The target is the phage tail assembly chaperone protein (TAC) from the Terrabacteria group.

Target sequence: MINDIRPKTITINLDRERHLKFDLNAFAELEEIYGDFETAMNEMTKGSIKAVRAILWAGLVHEDDSLTIKQVGSMTDMSNISYVVETISKAISEAMPKVDEKNA

Starting binder: SKEELYKILDLIAEVDPKKLRKVFKKEVDDEEADELAELFRNIRNLYALLKFLAKNGDSEVFKELAKEVLKRLEEFRKDKLFKRMMEIIMKMQ

Here is the predicted structure of the unmutated complex.
């Protein structure tokens, strides 16, 4: 598929059905908060709830740019945090580059 | 091998990005320097994700994602641009 340009979003069920996308704007937002994406991931690795909220928010802003991090935080709690972290991890993985060496 | 990959990734993670960017601009033309810088960032980001998944990896979701990320890193390792990046990094040592 030479022309397969499909939006890659991951569905996440929060207050309603929403769609995660980690585009260049998402990475820019995390860069502004944490300095770079690696630092944001390190904070989430340490168990930072603030990092989870910020990363989740960054993945949602493409669909709803009126959201604040606090509003996103109100959609999460200790009952769904594992689901949230798993789902944002899937979305982040989809945004990461893959080697494409076919069609040479 | 898997151990060899992790050693390479740790080496990459220790490199000063500002110093490496200067070296890229000296070693290759501007277009390739941009490609190498982008690859460097991508590898660092993938490794950060892998470390997160591995540390918190009790879930089957995290285990599957970690396998995919590792496979992606192994594929990058075979790429000419990655090999060029590593040659330059090794010269800095």
């Amino acid at each position: 598929m030479i022309n397969d340009i499909r939006p890659k979003t991951i569905t996440i069920n929060l207050d309603r059905e929403r769609h995660l996308k980690f585009d260049l704007n998402a990475f820019a937002e995390l860069e502004e908060i944490y300095g770079d994406f690696e630092t944001a991931m390190n904070e989430m690795t340490k168990g930072s709830i603030k990092a989870v909220r910020a990363i989740l928010w960054a993945g949602l802003v493409h669909e709803d740019d009126s959201l604040t991090i606090k509003q996103v935080g109100s959609m999460t709690d200790m009952s769904n945090i594992s689901y949230v972290v798993e789902t944002i991890s899937k979305a982040i993985s989809e945004a990461m580059p893959k080697v494409d060496e076919k069609n040479a | 091998s898997k151990e060899e990959l992790y050693k390479i990734l740790d080496l990459i993670a220790e490199v000063d990005p500002k110093k490496l960017r200067k070296v890229f601009k000296k070693e290759v033309d501007d277009e390739e320097a941009d490609e190498l810088a982008e690859l460097f960032r991508n590898i660092r980001n993938l490794y950060a994700l892998l470390k997160f998944l591995a540390k918190n990896g009790d879930s089957e979701v995290f285990k599957e994602l970690a396998k995919e990320v590792l496979k992606r890193l192994e594929e990058f390792r075979k790429d000419k641009l990655f090999k060029r990046m590593m040659e330059i990094i090794m010269k800095m040592q």

All structures and binding effects here are computed, and none come from measurements.

After L46H+F52K, the binder shows a large loss in predicted affinity relative to the starting design, which remains the incumbent. Binder Leu46 rests against target Met96, and Phe52 covers target Met41, Met44, Thr45 and Val85. The variant cannot be placed reliably, so its new contacts are unknown. Putting polar or charged groups on these greasy surfaces is probably costly, though the two substitutions cannot be separated.

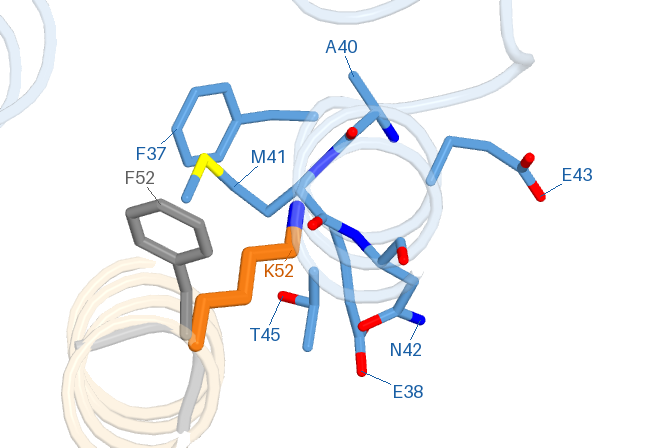
F52K laid onto the earlier pose near target Phe37, Met41 and Thr45, with the old side chain gray, the new one orange and target residues blue. The close-ups each come from a single predicted structure, whose polar contacts are dashed; the text counts only contacts that most of the models share.

The L53V+K55I design, modelled with the target, is seemingly a weaker binder than the incumbent. In the binder's third helix, Leu53 only grazes target Ser89, while Lys55 lies against target Thr45. The model gives no dependable pose for the variant. Both new residues branch at the beta carbon, which may suit the helix less well.

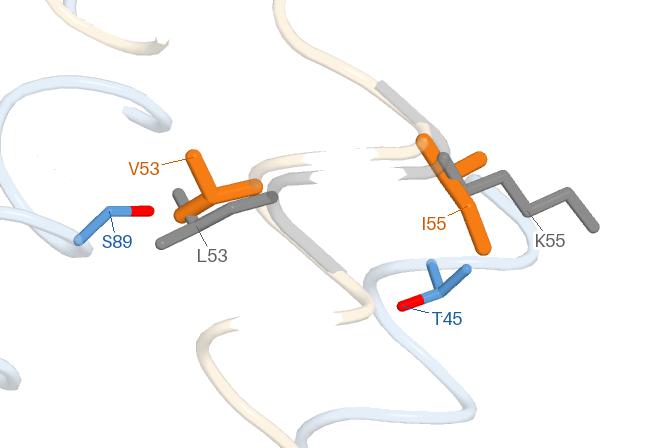
K55I and L53V with target Thr45 and Ser89.

L46Y+L49M is predicted to make the binder bind much worse. Binder Leu46 meets target Met96, and Leu49 sits on target Ile92 and Ser93. The new arrangement is uncertain, but tyrosine may be too large for its space, and flexible methionine may fill the neighboring site less firmly.

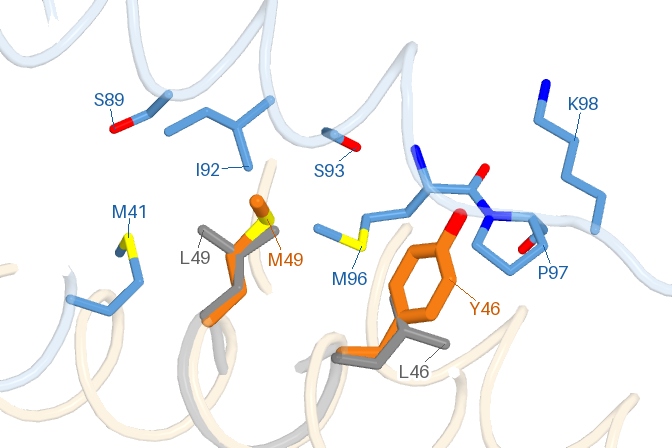
L49M and L46Y laid onto the earlier pose, with target Met41, Ile92, Ser93 and Met96.

Relative to the incumbent, R44F+L49M greatly weakens the predicted association. Binder Arg44 forms a salt bridge with target Glu38, which phenylalanine cannot do, and Leu49 is again replaced over target Ile92 and Ser93. No trustworthy complex emerges. Methionine is common to this design and the previous one, but it is not tested alone.

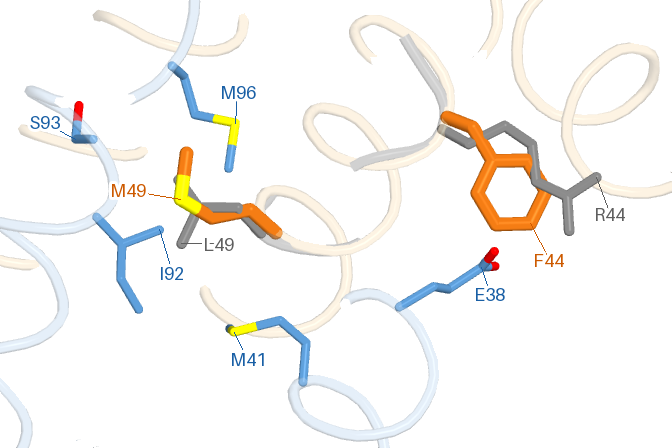
L49M and R44F laid onto the earlier pose, with target Glu38, Ile92, Ser93 and Met96.

For R44L+F62S, the computed verdict is strongly unfavorable. Leucine likewise cannot pair with target Glu38, and serine removes the ring that binder Phe62 lays against target Val85 and Glu86. The binding mode is unresolved, though losing a charge pair and hydrophobic bulk together could account for the result.

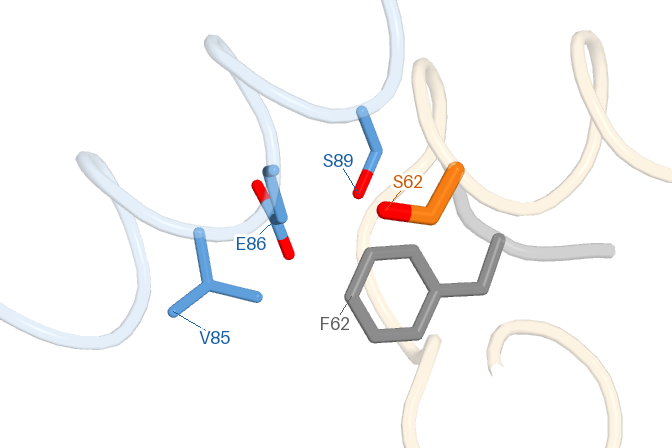
F62S laid onto the earlier pose, with target Val85, Glu86 and Ser89.

After F52Y+K55E+V61P, predicted affinity falls far below the incumbent's. The design adds a hydroxyl to the binder ring facing target Met41 and Met44, reverses the charge beside target Thr45, and replaces binder Val61, which touches target Glu86 and Lys90. Proline could also distort the start of the binder's fourth helix. With no reliable pose, any of these could be responsible.

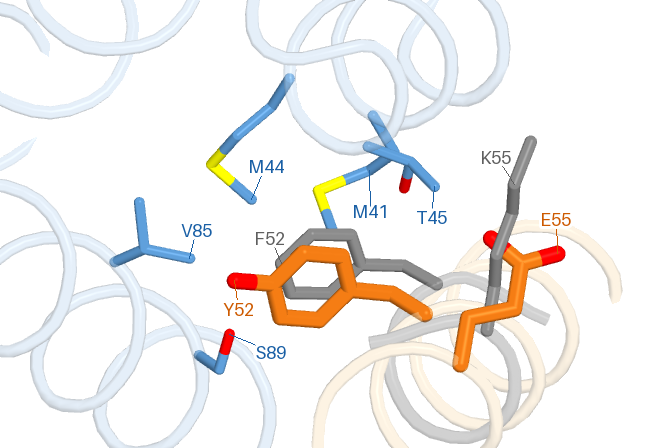
F52Y and K55E with target Met41, Met44, Thr45 and Val85.

The modelled L46F+K55G+R72V design appears to be a much weaker binder. Binder Arg72 hydrogen-bonds to target Ser93 and the Met96 backbone and lies along target Lys98, and valine cannot supply those bonds. Glycine removes the side chain facing target Thr45, while phenylalanine adds bulk beside target Met96. These are plausible costs, although the variant's position on the target is uncertain.

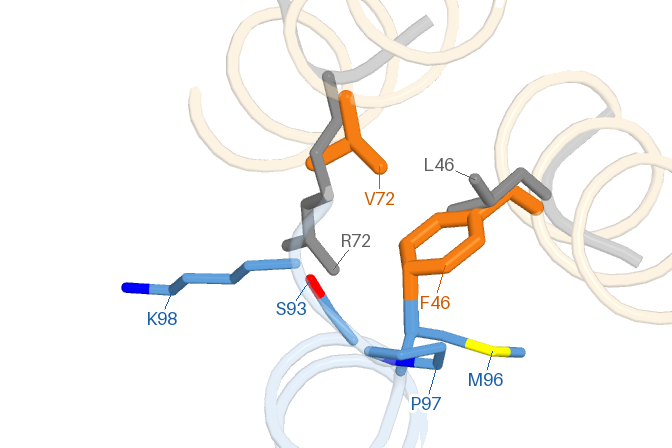
R72V and L46F with target Ser93, Met96, Pro97 and Lys98.

R72K+F76Y makes the binder bind worse in the prediction. Both substitutions are conservative, yet the complex is no longer well defined. Lysine keeps the charge of binder Arg72 but may not reproduce its spread of hydrogen bonds. Tyrosine adds a polar tip where binder Phe76 leans on target Pro97, Lys98 and Val99.

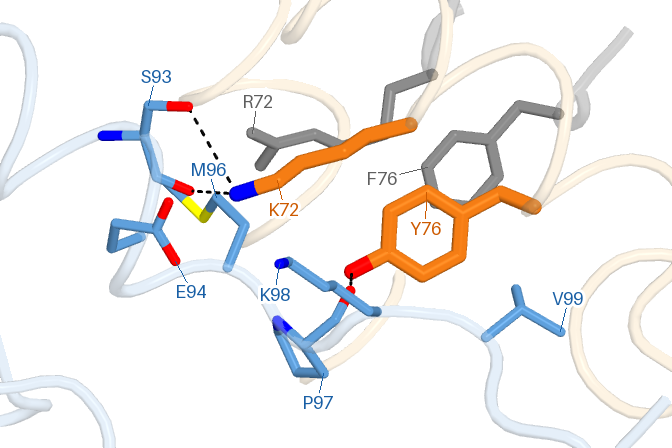
R72K and F76Y with target Ser93 and Met96 through Val99.

Relative to the incumbent, A48L+L53I+L65F sharply weakens the modelled association. Binder Ala48 sits against target Glu38, Leu53 just reaches target Ser89, and Leu65 lies on target Ser89 and Lys90. Larger side chains at 48 and 65 may push the helices apart, but there is no dependable structure to confirm crowding.

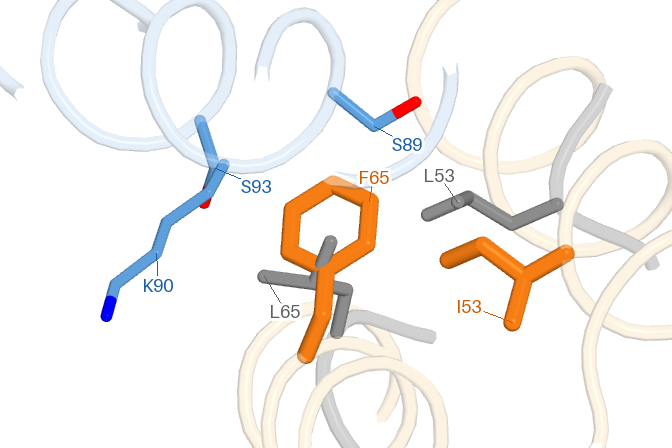
L65F and L53I with target Ser89, Lys90 and Ser93.

For L65K+F76A, the predicted verdict is very unfavorable. Lysine puts a positive charge where binder Leu65 meets target Lys90, and alanine removes most of the side chain that covers target Pro97 through Val99. Repulsion and lost packing are reasonable inferences, though the model cannot settle on a pose.

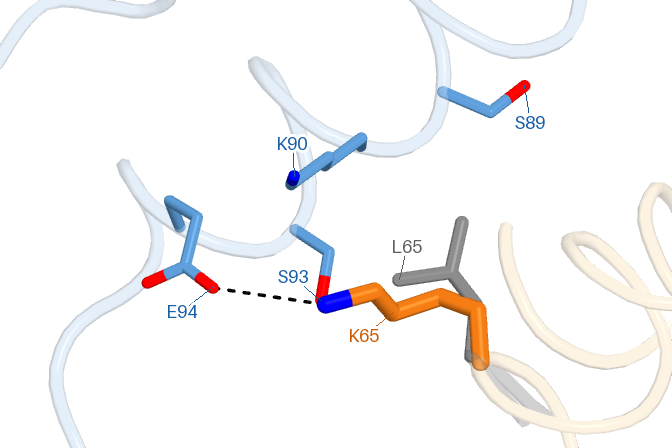
L65K with target Ser89, Lys90, Ser93 and Glu94.

After N45R+F62L, the binder shows a large gain in predicted affinity, and this design becomes the incumbent. Binder Asn45 touches only target Phe37, whereas Arg45 reaches target Phe27, Phe37 and Met96. Arginine's long chain and flat, positive tip are well suited to aromatic rings. Binder Leu62 keeps the contact with target Glu86 but gives up Val85. The wider reach of Arg45 is the more obvious explanation, although the pair is tested only together.

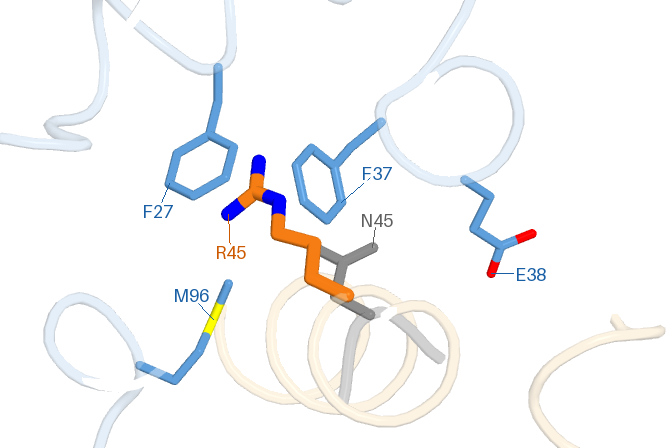
N45R with target Phe27, Phe37, Glu38 and Met96.

The R44H+D79M design is seemingly a weaker binder in the model. Binder His44 still touches target Glu38, but a hydrogen bond replaces the salt bridge. Binder Met79 settles against target Val99, which Asp79 only brushed. Elsewhere, binder Ala48 gains target Phe37 and Leu49 loses a contact with target Met41. The added packing may not make up for the lost charge pair, consistent with the other replacements of Arg44.

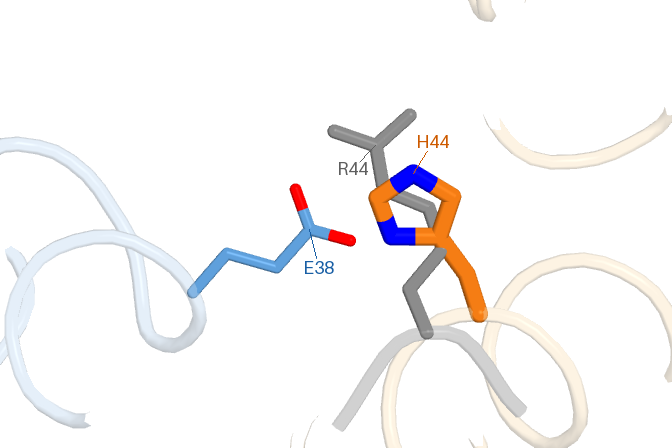
R44H with target Glu38.

R45E+L53M is expected to make the binder bind far worse. Binder Glu45 keeps target Phe37 but loses Phe27 and Met96, and Met53 has no lasting target contact where Leu53 grazed Ser89. A shorter, negative side chain is probably a poor partner for the aromatic patch. This supports a role for Arg45, though Met53 may share the cost.

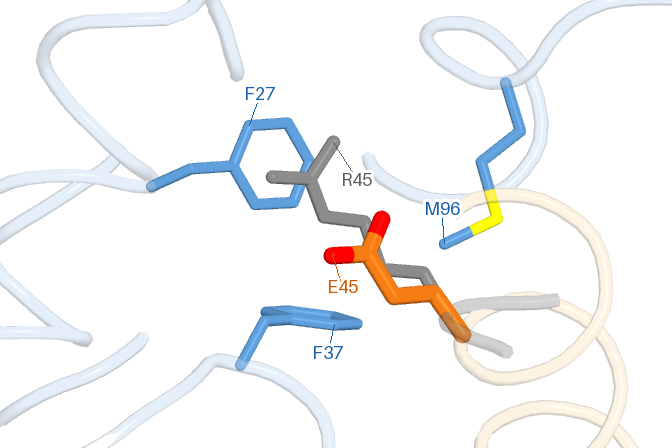
R45E with target Phe27, Phe37 and Met96.

Relative to the incumbent, L49F strengthens the predicted association and is carried forward. Binder Phe49 keeps leucine's contacts with target Ser89, Ile92 and Ser93 and exchanges Met41 for Met96. As a lone substitution, it earns the credit, even though binder Arg45 loses target Phe27 and Met96 and Phe52 loses target Met41. A broad, rigid ring may fill this site better than leucine or methionine.

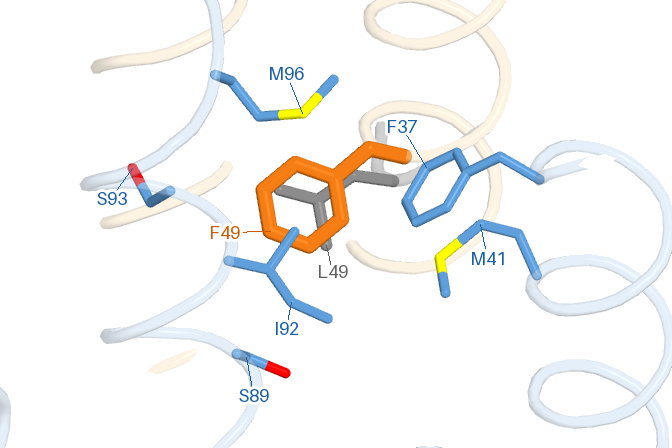
L49F with target Met41, Ser89, Ile92, Ser93 and Met96.

For E14K+L46A, the computed verdict is favorable, and the design becomes the incumbent. Binder position 14, in the first helix, makes no persistent target contact with either residue. Ala46 touches target Pro97, whereas Leu46 touched Met96. Binder Arg45 regains target Phe27, Phe52 regains target Met41, and Lys51 forms a salt bridge with target Glu38. Meanwhile, binder Arg44 stops packing on that glutamate and Arg72 loses a hydrogen bond to target Ser93.

A small residue at 46 may let the surfaces settle together, which fits the losses in designs carrying histidine, tyrosine or phenylalanine there. An indirect effect of Lys14 cannot be excluded.

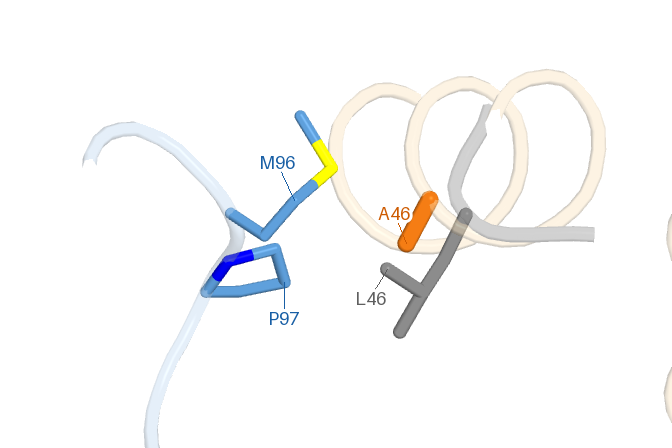
L46A with target Met96 and Pro97.

After V69L+F76V+K78E, the binder gains predicted affinity over the incumbent, and all three substitutions are kept. Binder Leu69 rests on target Met96, which Val69 hardly reached. Val76 keeps target Pro97 and trades Lys98 and Val99 for Ile2, while position 78 stays clear of the target.

The target's N-terminus now joins the interface: binder Glu35 and Glu38 meet target Asn3, and binder Leu39 meets target Ile2. Binder Asn42 loses target Pro97, and Arg45 loses a salt bridge it had with target Glu31. Valine may leave room for Ile2 while offering more packing than alanine, but no substitution is isolated.

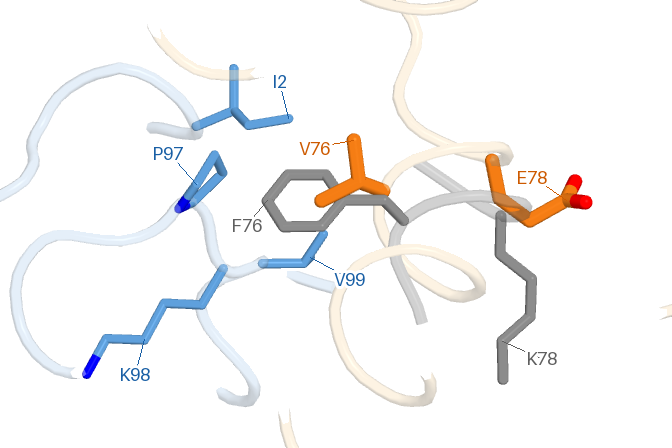
F76V and K78E with target Ile2, Pro97, Lys98 and Val99.

The best design overall is E14K+N45R+L46A+L49F+F62L+V69L+F76V+K78E. It is predicted to bind far better than the starting design, and its interface is modelled with confidence.

Final binder: SKEELYKILDLIAKVDPKKLRKVFKKEVDDEEADELAELFRNIRRAYAFLKFLAKNGDSEVLKELAKELLKRLEEVREDKLFKRMMEIIMKMQ

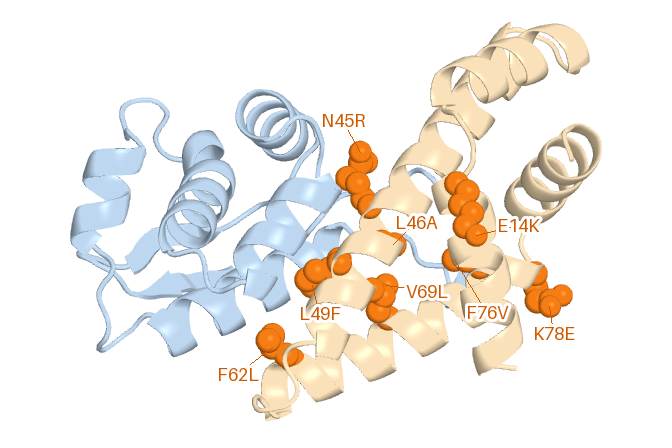
The whole final complex, with the target pale blue, the binder pale orange and side chains that differ from the start as orange spheres.

The predictions favor a largely hydrophobic interface built on the binder's third and fourth helices. Phe49 covers target Ile92 and Met96, Phe52 covers target Met41, Met44 and Thr45, and leucines at 62, 65 and 69 line up along target Glu86, Ser89, Lys90 and Met96. Small residues suit binder positions 46 and 48, and valine at 76 is compatible with contacts to target Pro97 and Ile2. Around this core, the predictions favor Arg45 against target Phe27 and Phe37, positive residues at 44 and 51 toward target Glu38, and Arg72 bonding to the target backbone at Ser93, Met96 and Pro97.

They disfavor rings at binder position 46, methionine at 49, charge at 52 or 65, acid at 45, serine at 62, proline at 61, and replacement of Arg44, Leu53, Lys55 or Arg72. Apart from L49F, every preference rests on combined substitutions or modelled contacts and is correspondingly less certain.